# Shaping a nanobody against a helix-turn-helix protein

The target was a helix-turn-helix domain-containing protein from Enterobacteriaceae, and the sequence used may represent a single domain of it. The binding site lay mostly on helices, where tryptophans and aliphatic side chains mixed with charged residues.

Target sequence: MDNQLKIKISNHMTQMSIGEHFGISSQAVGKWLRKGVIPPRRILPLCEILEWKVTPHEIDPAAYRRNRSAVWLIWKMAIYV

Starting nanobody: EVQLVESGGGLVQPGGSLRLSCAASGYTFRFAVMGWYRQAPGKGREFVAAISIDGGTKYADSVKGRFTISRDNSKNTVYLQMNSLRAEDTAVYYCAALGVRYGPRFYWGQGTQVTVSS

Folding the sequences together gives this model.
């Protein structure tokens, strides 16, 4: 994960606070940010607790560049239930 | 506890307009998507319109050009402006929202009746 994105996240929430929301250690959150590898199921919830100041595209451009509508896919599932 | 409360439904003549509102309470984060479904008597619930947190919109083909969705993210509130209403638009309109904090979760309102009749 690049330094500008780490700074943007840290300006909004501490790694401890992020860890508390997900029930994991601050060290585990630190590993996500250092490695730039956030578990896929955590990406949207992380963006939500960051109040969308950080977008899913910023976290994982490859997953969200082609699949810009990943949130729309989840929404589409409600249509078919 | 999360609640979605719709308002603005009613009786209107064909060609008329209504504006629906849906306000959320009990959810401290902004929803990833807010939107509207509708259900006519004897039919299944069908998609009408949705708006994502980043402002992207989607509409059912049957309402494109007549309905406009908007949202106020500071209030977790979504609006549906319905113009050029037709008898086929008669339904109970349901607000829906997608929250993602505890995994994907859909929240539904109680519905508001829209009746288009002369």
């Amino acid at each position: 994960m690049d330094n500008q994105l780490k700074i943007k996240i840290s300006n909004h929430m501490t790694q401890m606070s992020i860890g508390e929301h997900f029930g994991i250690s601050s060290q585990a959150v630190g590993k996500w940010l250092r490695k730039g590898v956030i578990p896929p199921r955590r990406i949207l919830p992380l963006c939500e607790i960051l109040e969308w100041k950080v977008t899913p595209h910023e976290i994982d451009p490859a997953a969200y560049r082609r699949n810009r509508s990943a949130v729309w896919l989840i929404w589409k599932m409600a249509i078919y239930v | 506890e999360v609640q979605l409360v719709e308002s603005g439904g009613g009786l209107v003549q064909p060609g008329g307009s209504l504006r629906l509102s849906c306000a959320a309470s009990g959810y401290t984060f902004r929803f990833a998507v807010m939107g509207w479904y509708r259900q006519a008597p004897g039919k299944g619930r069908e998609f009408v319109a949705a708006i994502s947190i980043d402002g992207g919109t989607k509409y059912a083909d049957s309402v494109k050009g007549r309905f406009t969705i908007s949202r106020d993210n500071s209030k977790n509130t979504v609006y549906l402006q319905m113009n050029s209403l037709r008898a086929e638009d008669t339904a109970v309109y349901y607000c829906a929202a997608l929250g993602v904090r505890y995994g994907p979760r859909f929240y539904w309102g109680q519905g508001t009746q829209v009746t288009v009749s002369s």

All structures were modeled, and every verdict on binding was computed from those models rather than measured. Numbering is sequential along each chain, not by an antibody scheme.

Initially, the nanobody's CDR1 lay against target E48, I49 and W52, and CDR2 against target W52 and W72. CDR3 stretched from target H21 to A78, while framework residues helped cover target W75. Each candidate carried replacements in the nanobody and was compared with the parent, the best design up to that point.

## Contacts across the three loops

A96→L, in CDR3, gave a large predicted gain and became the parent. Both side chains packed against target W75, but leucine offers more nonpolar surface and may have filled the space beside the ring better. Binder F29 also gained contact with target H21, and binder A32 with target V71.

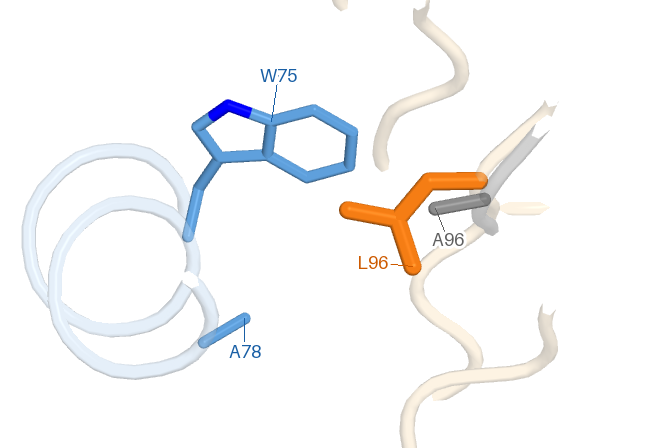
A96→L near target W75 and A78, with the old side chain gray, the new one orange and target residues blue. These views use one predicted model apiece and draw its polar contacts as dashes; the discussion ignores those that don't recur across predictions.

I53→V/L96→A was predicted to be neutral, so the parent stayed. In CDR2, valine preserved isoleucine's contact with target W52, while the restored alanine still touched target W75. The contacts did not explain why giving up leucine cost nothing in this pairing.

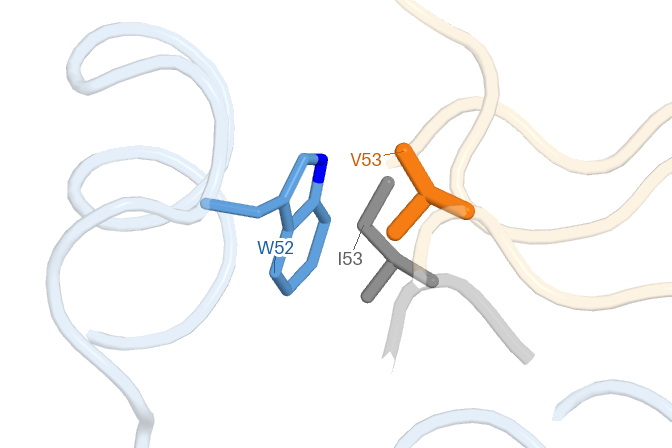
I53→V beside target W52.

G56→P, in CDR2, ranked lower and was discarded. Glycine had only grazed target W72, whereas proline rested on target A70. Binder A32 and V33 both lost target V71, suggesting that the stiffer backbone disturbed neighboring packing.

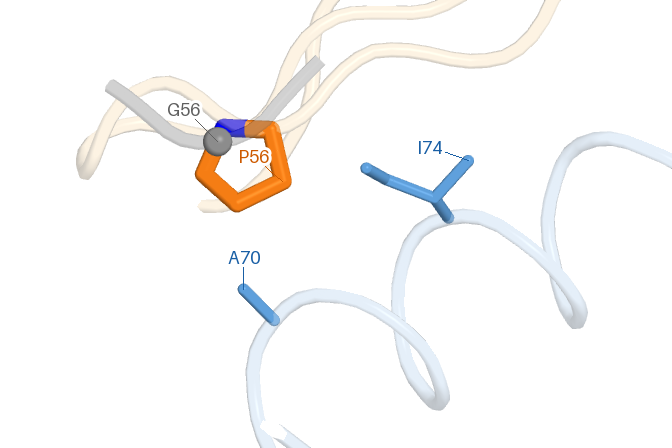
G56→P with target A70 and I74.

Y27→Q, in CDR1, brought a predicted loss. Tyrosine had both packed against target E48 and hydrogen-bonded to it. Glutamine can also donate hydrogen bonds, but made no lasting target contact, perhaps for lack of the ring's reach and rigidity. Tyrosine was retained.

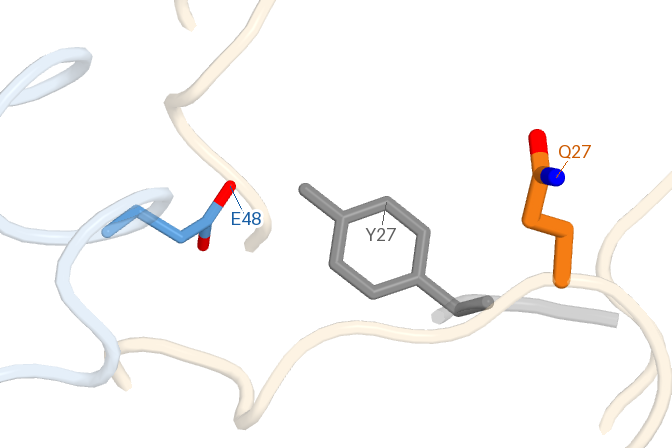
Y27→Q beside target E48.

## CDR2 and the surface around target W52

I53→F/K58→D ranked far higher and became the parent. Isoleucine had contacted only target W52, whereas phenylalanine extended to target N67 and V71 as well. Aspartate kept lysine's contact with target W72 and may have suited the basic residues of that region better. This candidate could not separate the two contributions.

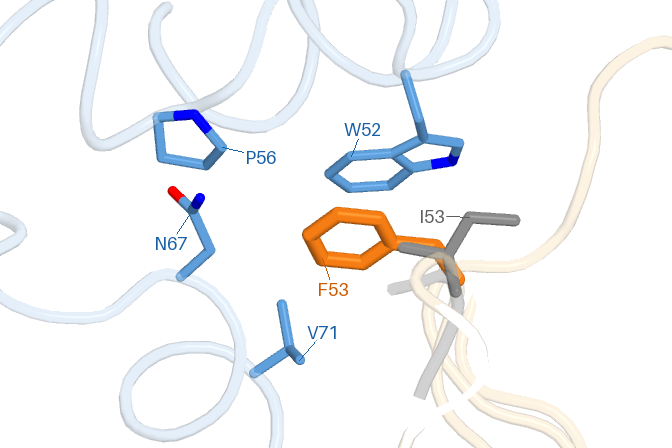
I53→F among target W52, P56, N67 and V71.

F53→I/L96→I was predicted to be severely damaging and was dropped. Position 53 retreated to target W52 alone. Isoleucine at 96, which branches closer to the backbone than leucine, made no stable target contact, and framework Y37 also lost target W75. Either replacement could have been responsible.

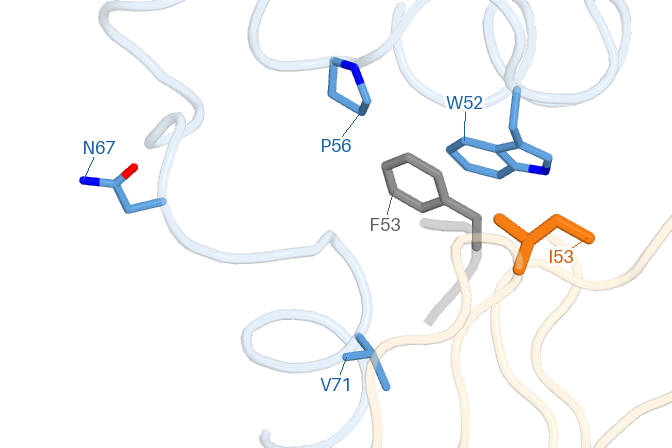
F53→I with target W52, P56, N67 and V71.

F53→M produced a large predicted loss, so phenylalanine stayed. Methionine kept target W52 but gave up target N67 and V71, and the salt bridge from binder D54 to target R68 disappeared. This single replacement suggested that hydrophobicity was not enough, and that a flat, rigid ring spanned the patch better than a flexible chain.

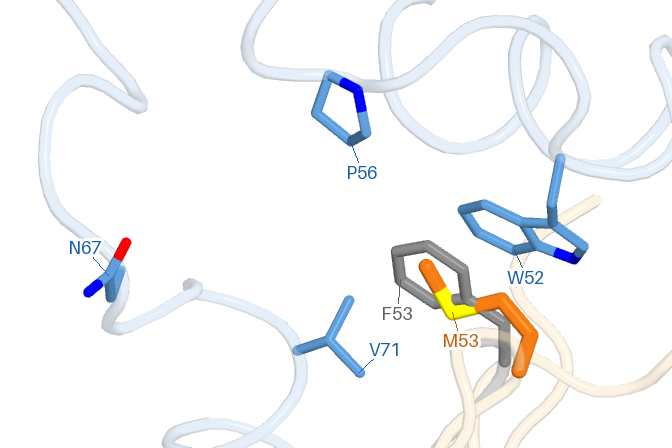
F53→M with target W52, P56, N67 and V71.

F29→H/L96→Y ranked far below the parent and was rejected. In CDR1, histidine kept phenylalanine's contacts with target E48, I49 and E51 but lost target H21. Tyrosine at 96 left target W75 and merely brushed target I74. The whole nanobody shifted, possibly because that ring was too bulky for leucine's place, although neither replacement was tested alone.

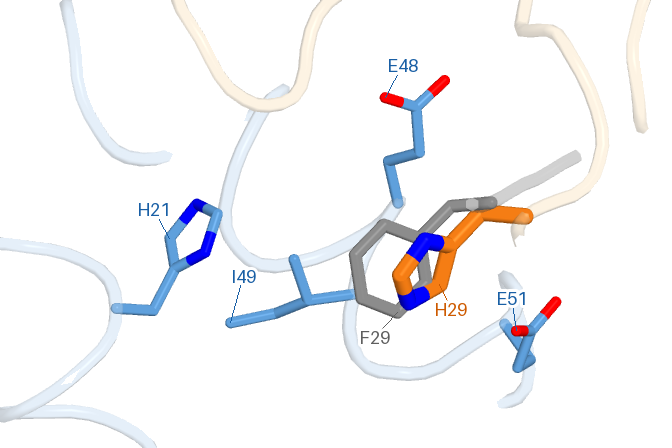
F29→H near target H21, E48, I49 and E51.

F29→L/F53→K was predicted to be strongly deleterious and went no further. The complex could not be modeled with confidence, so no new contacts could be assigned. Exchanging the ring that covered target W52 and V71 for a charged chain was a plausible cause, but leucine's part remained unknown.

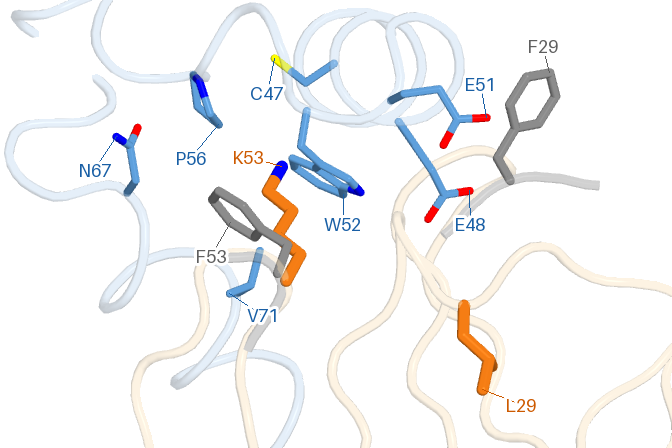
F29→L/F53→K laid onto the parent's pose, with target residues including E48, E51, W52, N67 and V71.

## CDR3 beside target W75

L98→F ranked much lower, leaving the parent unchanged. Leucine had nestled against target I74 and W75, but with phenylalanine no reliable binding arrangement emerged. The space probably could not accommodate a larger, stiffer side chain.

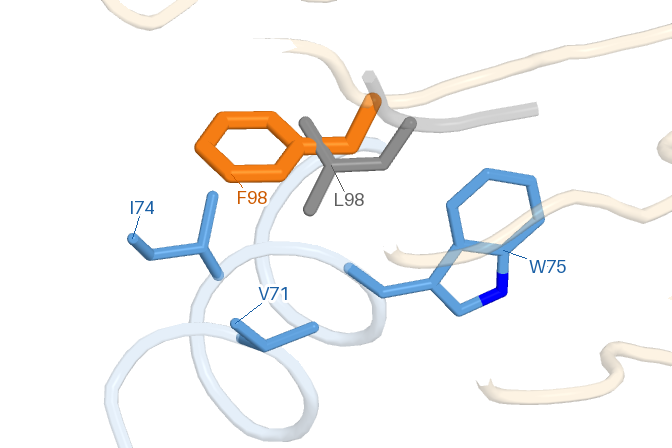
L98→F with target V71, I74 and W75.

A97→P also led to a large predicted loss and was set aside. Alanine had made only glancing contact with target W75, yet the proline candidate had no dependable docked structure. Proline removes a backbone NH and restricts rotation, which may have distorted the strand carrying binder L96 and L98.

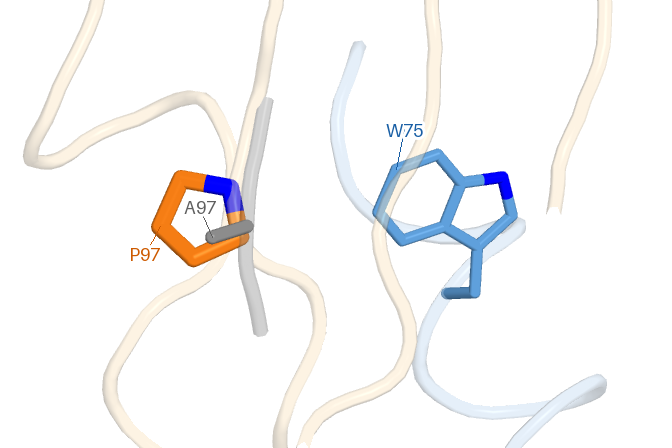
A97→P laid onto the parent's pose beside target W75.

## CDR1, CDR2 and their neighbors

A50→S/F53→Y was predicted to be deleterious and was not kept. In CDR2, serine retained alanine's contact with target W75 but lost target W72. Tyrosine touched target W52 and P56, abandoning N67 and V71, and the binder D54 salt bridge to target R68 vanished. Each replacement added a hydroxyl beside largely nonpolar surface, and either might have fitted poorly.

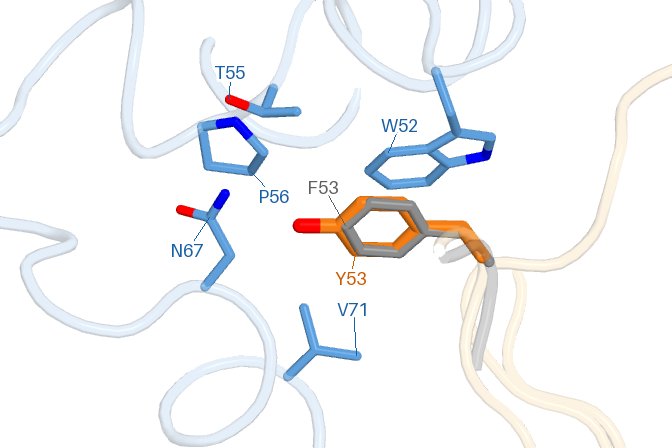
F53→Y with target W52, T55, P56, N67 and V71.

F29→G was predicted to be beneficial and became the parent. The ring had contacted target H21, E48, I49 and E51, whereas glycine scarcely reached E51. Elsewhere, binder F53 gained target P56, binder L96 gained target A78, and binder L98 gained target V71. Removing bulk or freeing the CDR1 backbone may have let the other loops settle closer.

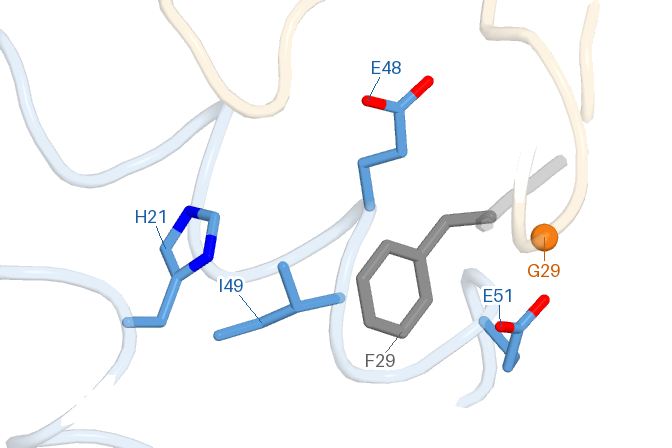
F29→G near target H21, E48, I49 and E51.

M34→Q/F53→W ranked below the new parent and was discarded. In CDR1, glutamine lost methionine's marginal contact with target W75. Tryptophan kept target W52 and P56 but traded N67 and V71 for T55, while binder L96 and L98 lost their newly gained contacts. An oversized ring or a polar residue at the normally inward-facing position 34 could have been responsible.

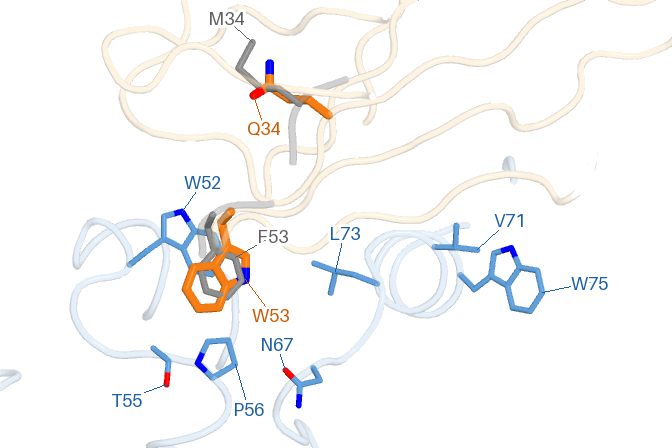
M34→Q/F53→W with target residues including W52, T55, P56, N67, V71 and W75.

R30→I/I51→F was predicted to be advantageous and was carried forward. At CDR1 position 30, isoleucine kept arginine's packing and backbone hydrogen bond with target W52, while packing on target E51 replaced a backbone hydrogen bond to it. At CDR2 position 51, a faint contact with target W72 gave way to no persistent one. Better nonpolar coverage or internal support of CDR2 might have helped, but neither replacement was isolated.

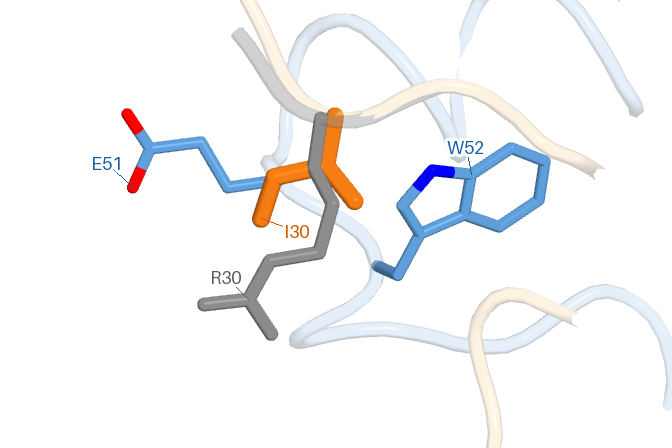
R30→I beside target E51 and W52.

S52→R, in CDR2, was predicted to be tolerated without improvement, so the parent stood. Serine had touched target W72. Arginine instead packed against target R68 and V71, bringing positive charges together. Target R68 lost its salt bridge with binder D54 and formed one with binder D58, so gains and losses may have canceled.

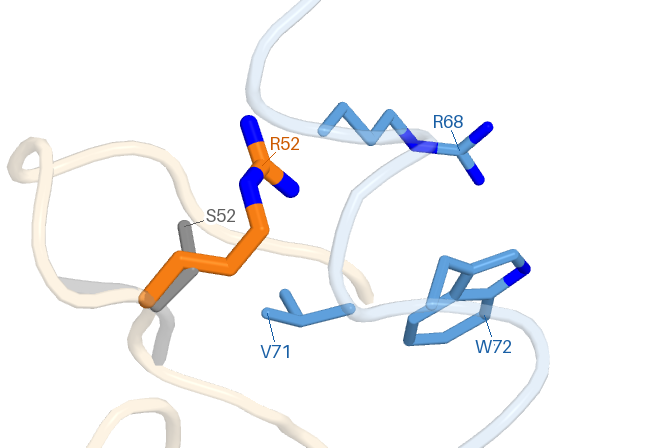
S52→R with target R68, V71 and W72.

## What this target wants

The best design carried F29→G/R30→I/I51→F/I53→F/K58→D/A96→L. It ranked far above the starting nanobody, and its interface was modeled with confidence.

Final nanobody: EVQLVESGGGLVQPGGSLRLSCAASGYTGIFAVMGWYRQAPGKGREFVAAFSFDGGTDYADSVKGRFTISRDNSKNTVYLQMNSLRAEDTAVYYCLALGVRYGPRFYWGQGTQVTVSS

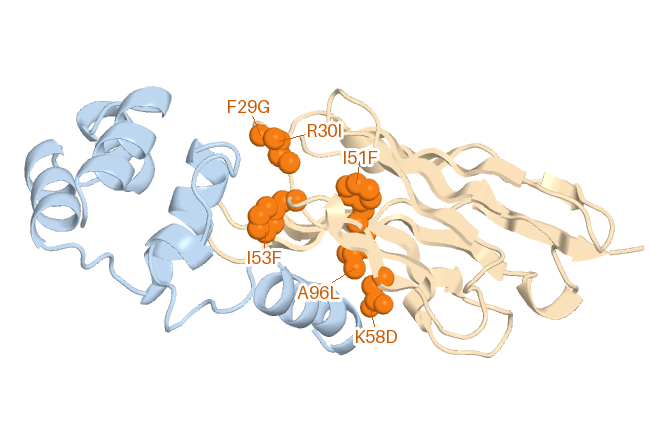
The final complex, with the target pale blue, the nanobody pale orange and side chains differing from the start shown as orange spheres.

The predictions favored a fitted hydrophobic surface around target V71, I74, W75 and A78. Leucines at binder positions 96 and 98 suited it, supported by binder V33, Y37, F47 and F106. At binder position 53, phenylalanine was preferred, spanning target W52, N67 and V71. In CDR1, glycine was favored at 29, and isoleucine at 30 was favored together with phenylalanine at 51.

Polar contacts bordered this core. Binder Y27, the V100 backbone and R101 engaged target E48, while binder D54 and D58 formed salt bridges with target R68 and K76, respectively. Of these binder residues, only Y27 was tested on its own.

The predictions argued against proline at binder positions 56 and 97, glutamine at 27, methionine at 53 and phenylalanine at 98. Isoleucine or tyrosine at 96, and lysine, tyrosine or tryptophan at 53, were also suspect, though only from paired replacements. Overall, the models favored side chains that matched the available space over those that simply added bulk.